The starting design is a 71-residue helical minibinder that lays its first two helices against a 3CxxC-type domain-containing protein.

Target sequence: MEPLDWKRIFQEEAKTLHHAHTWQLLFDDTITPDLPNPGWQKYIRNTSARFRCTLCGRTWPSNRVMVTFHMQLISNMGFVKVRPLRQNCKRCKNAPMVKPSVEFDNIKILMENLIEKIKIKCYNEKRDSSHKPFRSQEVKSPHEPDHCEGCKLGICTKV

Starting binder sequence: QQQEVDLDEVSDLLNELMLEAYYTGDPERRRFYYELYYRLFYAFAQGADSSEIYRIMEEIRREKREFEAQQ

On binder helix 1, M18 rests against target L26 and F27, L19 against target P3 and L4, and Y22 against target P3, F27 and K99. On helix 2, binder R30, Y34 and Y38 engage the acidic target loop at D28 and D29, while binder F41 and F44 reach target F79 and M77. Residues below belong to the binder unless marked as the target's. All structures and outcomes here are model predictions, untested by experiment.

Each mutant is compared with the reference, the best design so far, which is initially the starting design.

## Proline at 7

Q: L7->P would impair recognition of the target. True?

A: Not true; predicted recognition stays steady. Neither leucine nor proline makes a lasting target contact from this spot early in helix 1, so there appears to be little to lose. The reference keeps leucine.

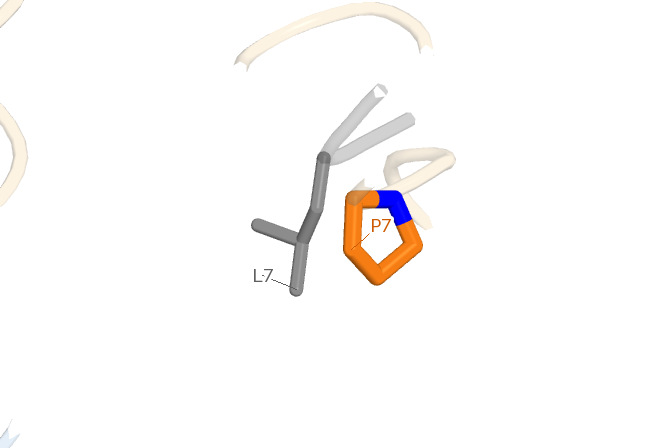
L7->P, with the old side chain gray and the new one orange; target residues, blue in close-ups, are too distant to appear here. Throughout, dashed lines are the polar contacts of just the one model drawn; the text goes by what most predictions agree on, which may be fewer bonds.

## Tryptophan at 19, phenylalanine at 38

Q: Does the mutant with L19->W and Y38->F outperform the reference at binding?

A: No, it is predicted to underperform badly, and no reliable pose emerges. Tryptophan may crowd target P3 and L4, where leucine fits, while phenylalanine lacks the hydroxyl for Y38's hydrogen bond to target D28. Either mutation could be responsible.

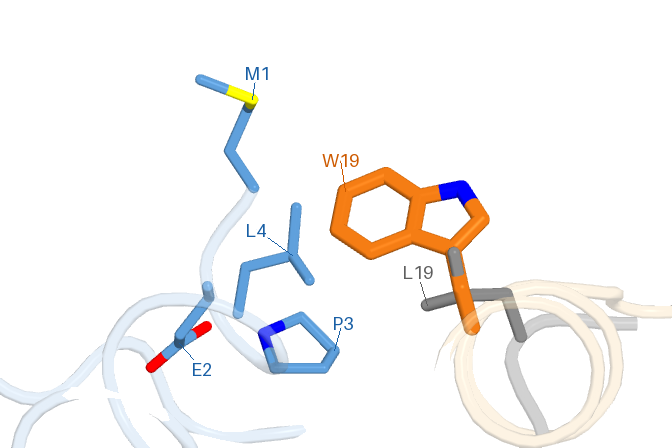
L19->W beside target M1, E2, P3 and L4.

## Lysine at 34

Q: Is the Y34->K mutant a stronger binder?

A: No, it is predicted to be weaker. Y34 hydrogen-bonds to target D29 and the backbone of target F27 and D29, and lies against target D28 and T30. The lysine mutant cannot be placed with confidence, suggesting that positive charge alone does not satisfy this acidic loop.

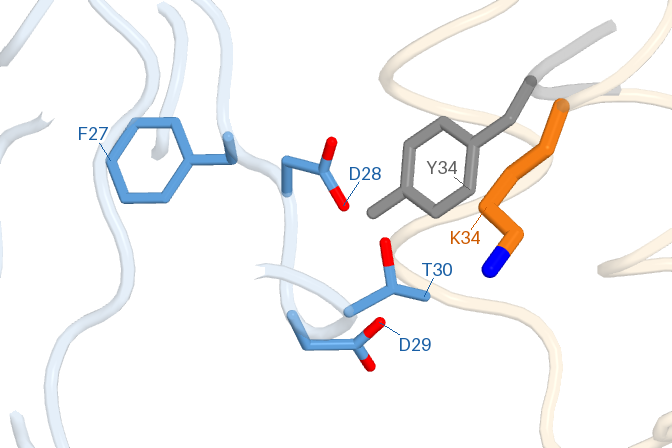
Y34->K with target F27, D28, D29 and T30.

## Glycines at 11 and 50

Q: Do S11->G and S50->G compromise binding?

A: They don't; they strengthen predicted binding. Neither serine has a steady target contact. G11 only grazes target Q24 and M77, and G50, in helix 3, stays uninvolved. Elsewhere, L14 gains contact with target F79 and A45 with target I74, though Y23 loses its hydrogen bond to target E2. Removing the side chain at 11 may let the helix settle closer, but neither mutation is tested alone. Both enter the reference.

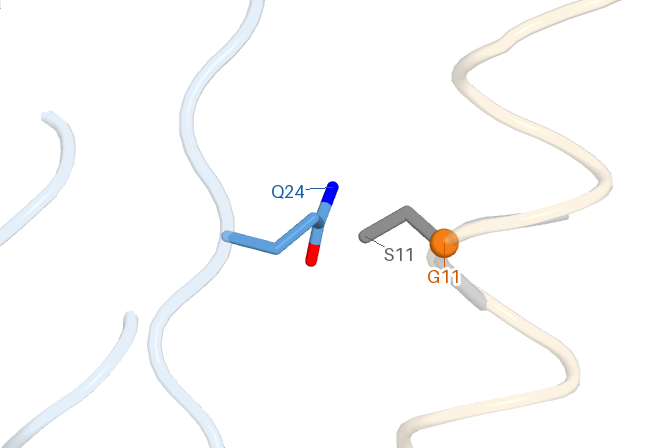
S11->G near target Q24, with the old binder laid onto the new pose.

## Aspartate at 15

Q: What's the binding outcome of N15->D?

A: A predicted reduction. In the reference, N15 hydrogen-bonds to target Q24 and touches target K7 and L26. Aspartate instead touches target L4 and forms a salt bridge with target K7. The pose shifts, D12 loses its own bridge to that lysine, and L7 and L14 leave target M77 and F79. The mutant seems to trade one salt bridge for another while giving up hydrophobic contact.

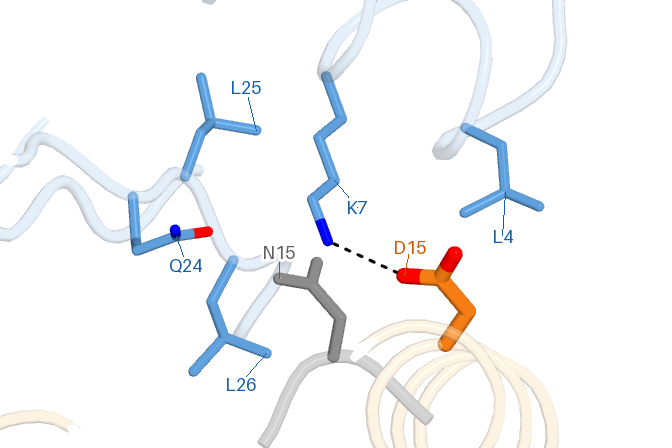
N15->D among target L4, K7, Q24 and L26.

## Methionine at 37, asparagine at 38

Q: Should Y37->M with Y38->N be avoided?

A: No, the pair greatly boosts predicted binding. Methionine keeps Y37's contact with target L26. Asparagine gives up Y38's hydrogen bonds to target D28 and T30 and merely brushes target K81. Meanwhile L7 reaches target T22 and V10 reaches target M77. Shedding bulk from helix 2 may help helix 1 seat itself, outweighing the lost bonds. Both mutations are carried forward.

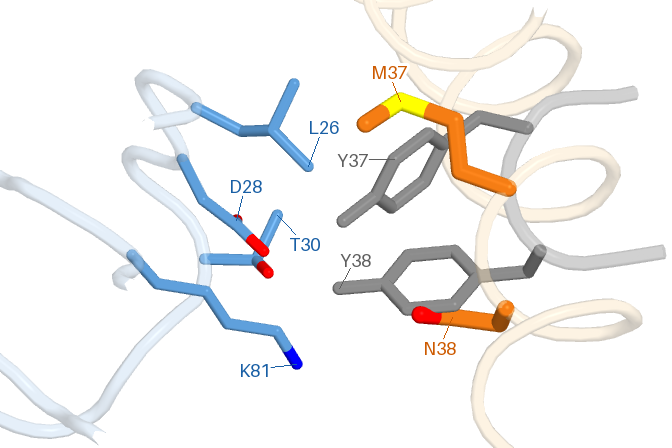
Y37->M and Y38->N with target L26, D28, T30 and K81.

## Leucine at 18, lysine at 34

Q: M18->L with Y34->K would impair recognition. True?

A: True, modelled recognition is severely impaired, with no trustworthy pose. Y34->K again removes the tyrosine that holds the acidic target loop. Branched leucine may also fail to span target P3, L26 and F27 as methionine does, though its share of the loss is unknown.

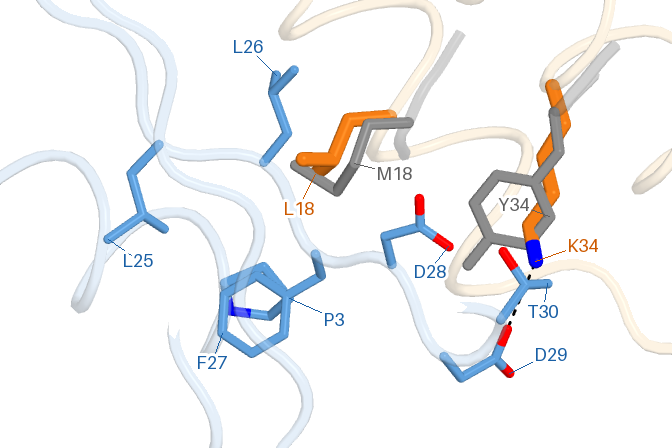
M18->L and Y34->K with target P3 and L26 through T30.

## Position 7 in the current reference

Q: Does the L7->P mutant outperform the present reference at binding?

A: Yes, it is predicted to. L7 now touches target T22, N76 and M77, and proline retains target T22 and M77. Elsewhere V10 gains target F79, F41 gains target W40, and F44 gains target S75. Proline's rigid ring often suits the start of a helix and may steady this end of the interface. The once neutral mutation probably matters now because this position meets the target. P7 joins the reference.

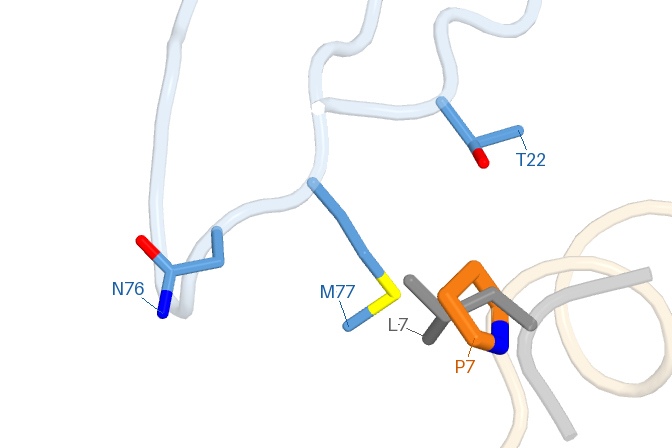
L7->P against target T22, N76 and M77.

## Leucine at 18, phenylalanine at 37

Q: Is the mutant with M18->L and M37->F a stronger binder?

A: No, it is computed to be much weaker. Leucine keeps target L26 but exchanges target P3 and F27 for target D28, a poor partner for a hydrocarbon. F37 still meets target L26, while L14 loses it. This pair cannot tell us which mutation does the harm.

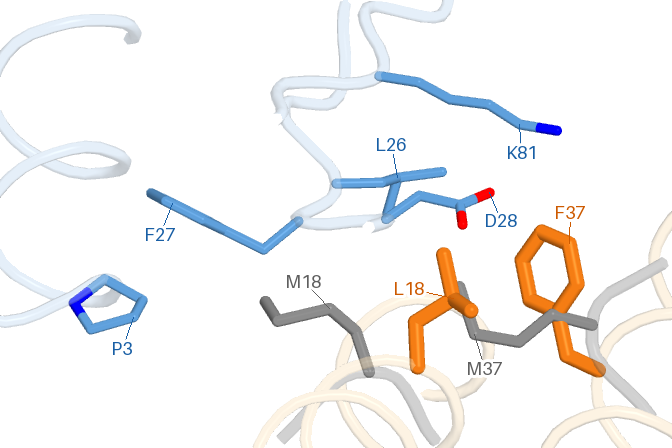
M18->L and M37->F with target P3, L26, F27, D28 and K81.

## Glutamate at 18, arginine at 34

Q: Do M18->E and Y34->R compromise binding?

A: No, predicted binding is intact. Glutamate loses target P3 but still lies along target L26 and F27, adding a salt bridge to target K7 and a hydrogen bond to the target F27 backbone. Arginine keeps tyrosine's contact with target D28 and T30, bonds to that same backbone, and forms salt bridges with target D28 and D29. The cost of stripping water from these charges may cancel the gains. The reference is unchanged.

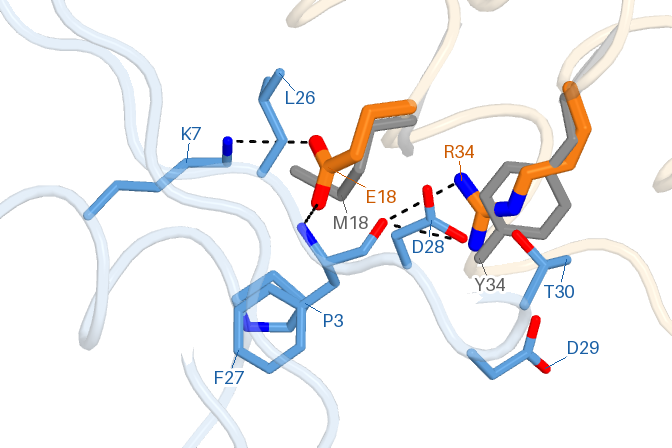
M18->E and Y34->R with target P3, K7 and L26 through T30.

## Asparagine at 11, arginine at 22

Q: What's the binding outcome of G11->N with Y22->R?

A: A large predicted reduction, with no dependable pose. Asparagine adds bulk where glycine skims target Q24, and arginine replaces a ring nestled among target P3, F27 and K99. Crowding, lost aromatic contact or both could explain it.

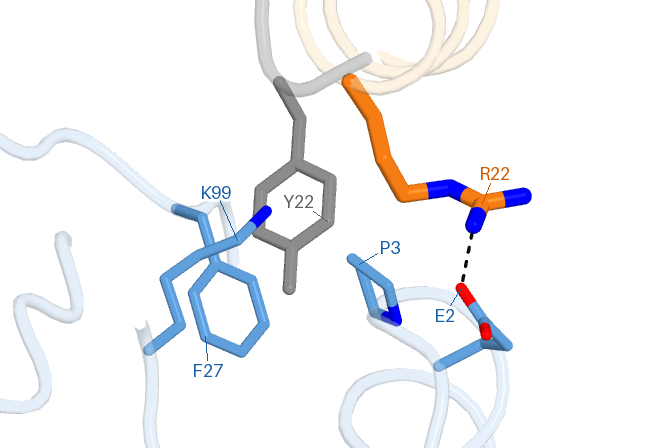
Y22->R beside target E2, P3, F27 and K99.

## Isoleucine at 18, phenylalanine at 22

Q: Should M18->I with Y22->F be avoided?

A: Yes, predicted binding drops sharply, and the pose becomes uncertain. M18 and Y22 both cover target P3 and F27. Isoleucine branches near the backbone and has less reach than methionine, while phenylalanine keeps the ring but loses the hydroxyl. Either may disturb this shared patch.

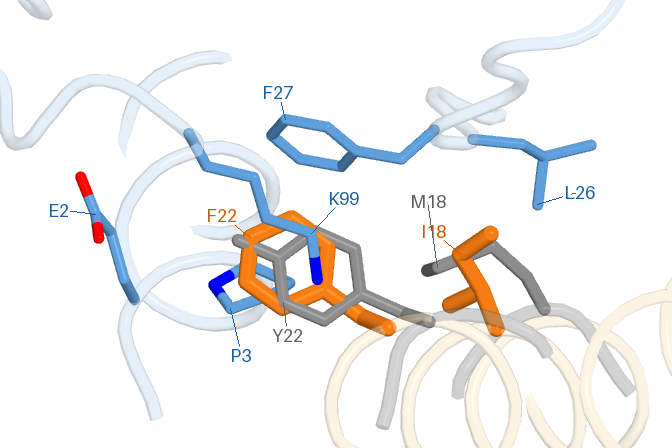
M18->I and Y22->F with target E2, P3, L26, F27 and K99.

## Isoleucine at 7, tyrosine at 44

Q: P7->I with F44->Y would impair recognition. True?

A: True, recognition is expected to suffer. Isoleucine keeps proline's partners, target T22 and M77. Tyrosine keeps target I74, M77 and F79 but loses target S75. V10 also leaves target M77 and F79, and F41 leaves target W40. Losing proline's rigidity or adding a hydroxyl may loosen this largely hydrophobic region.

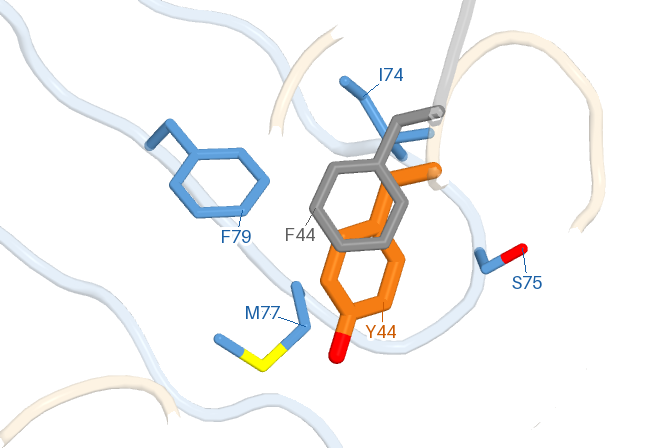
F44->Y against target I74, S75, M77 and F79.

## Tryptophan at 22, glutamine at 34

Q: Does the mutant with Y22->W and Y34->Q outperform the reference at binding?

A: No, it underperforms in the model. Tryptophan preserves Y22's contacts, including the backbone hydrogen bond to target K99. Glutamine keeps only target T30, losing target D28 and the hydrogen bonds to target D29. That makes position 34 the likelier cause, although it is not isolated.

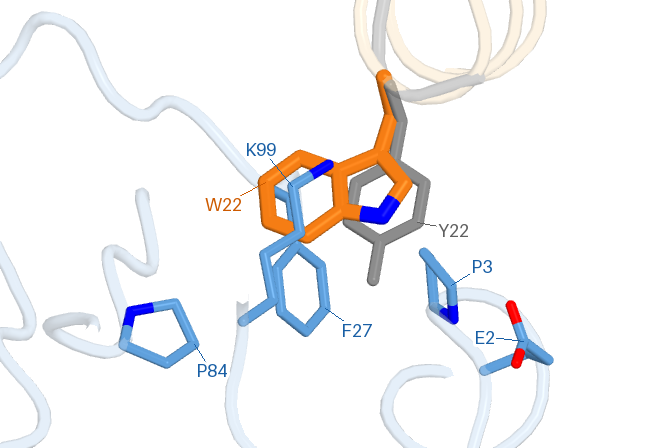
Y22->W among target E2, P3, F27, P84 and K99.

## Phenylalanine at 37

Q: Is the M37->F mutant a stronger binder?

A: No, it is predicted to be far weaker. Both side chains touch target L26, but with phenylalanine L14 loses that residue and V10 loses target M77 and F79. A rigid ring here seems to unseat part of helix 1, consistent with the gain when Y37 is replaced alongside Y38. M37->F is thus enough for a large loss without M18->L.

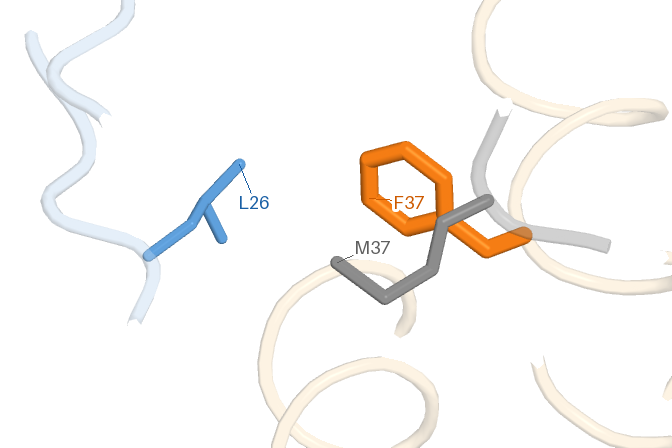
M37->F next to target L26.

## Threonine at 5, tyrosine at 15

Q: Do V5->T and N15->Y compromise binding?

A: No, computed binding holds. Threonine, in a loop, drops valine's faint contact with target M77. Tyrosine keeps target K7, adds target Q24 and L26, and hydrogen-bonds to the target L4 backbone. However, V10 loses target F79, M18 loses target P3, and F44 loses target S75. Gains and losses appear to balance, and neither mutation is kept.

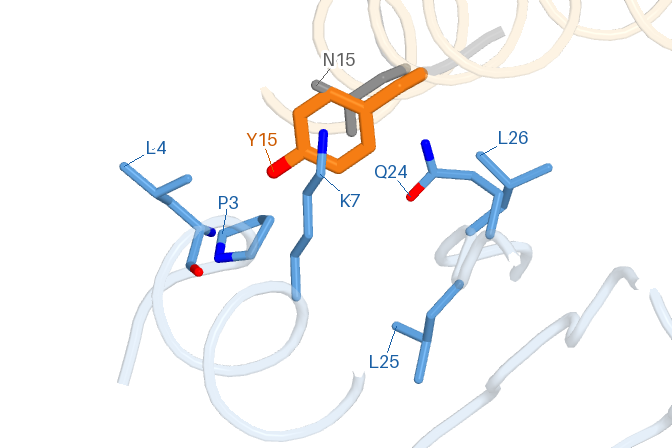
N15->Y among target L4, K7, Q24 and L26.

## Alanine at 15, isoleucine at 18

Q: What's the binding outcome of N15->A with M18->I?

A: A steep predicted reduction, with no credible pose. Alanine trims the side chain that meets target K7, and isoleucine may fit poorly over target P3, L26 and F27. Both mutants containing M18->I fare badly, but each carries a second mutation.

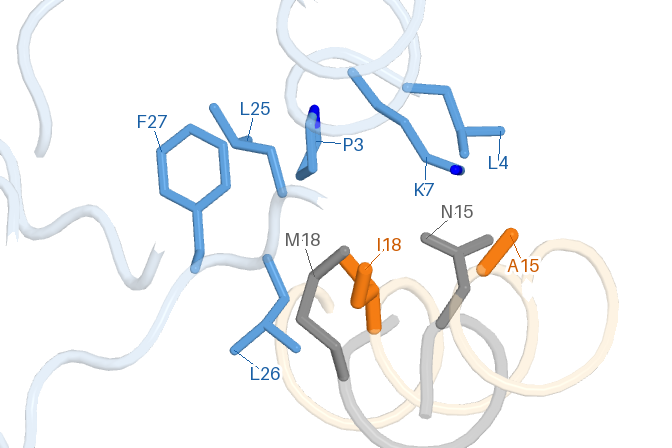
N15->A and M18->I with target P3, L4, K7, L26 and F27.

## What the target wants

The best design carries L7->P, S11->G, Y37->M, Y38->N and S50->G. It is predicted to bind far better than the start, with a confidently modelled interface.

Final binder sequence: QQQEVDPDEVGDLLNELMLEAYYTGDPERRRFYYELMNRLFYAFAQGADGSEIYRIMEEIRREKREFEAQQ

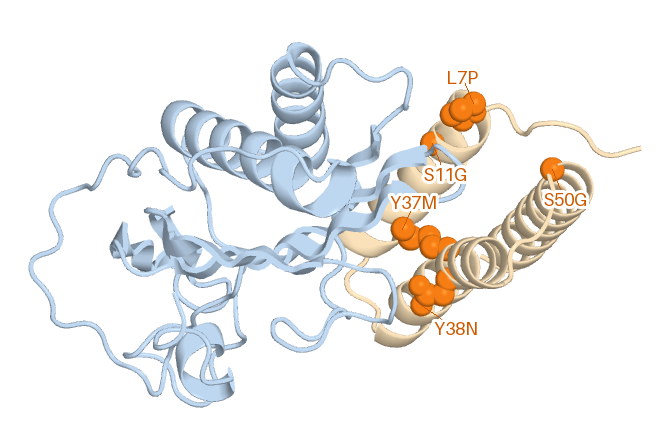
The final complex, with the target pale blue, the binder pale orange and side chains that differ from the start as orange spheres.

The predictions favor close hydrophobic contact over target L26, M77 and F79, supplied by binder V10, L14, M37, F41 and F44. They favor flexible methionine over phenylalanine at 37, and proline at 7 once that position meets the target. Glycine at 11 and asparagine at 38 also appear to suit, though each is supported only as part of a pair.

Over target P3 and F27, they favor a long side chain unbranched near the backbone at 18, and tyrosine at 22. At the acidic target loop, R30 supplies a salt bridge, and position 34 does best with a large, flat hydrogen-bond donor: tyrosine, or arginine when paired with E18.

The models argue against phenylalanine at 37, lysine at 34 and aspartate at 15, and less directly against leucine or isoleucine at 18. Above all, they disfavor mutations that pull the binder's hydrophobic residues off the target, even when a new salt bridge forms in return.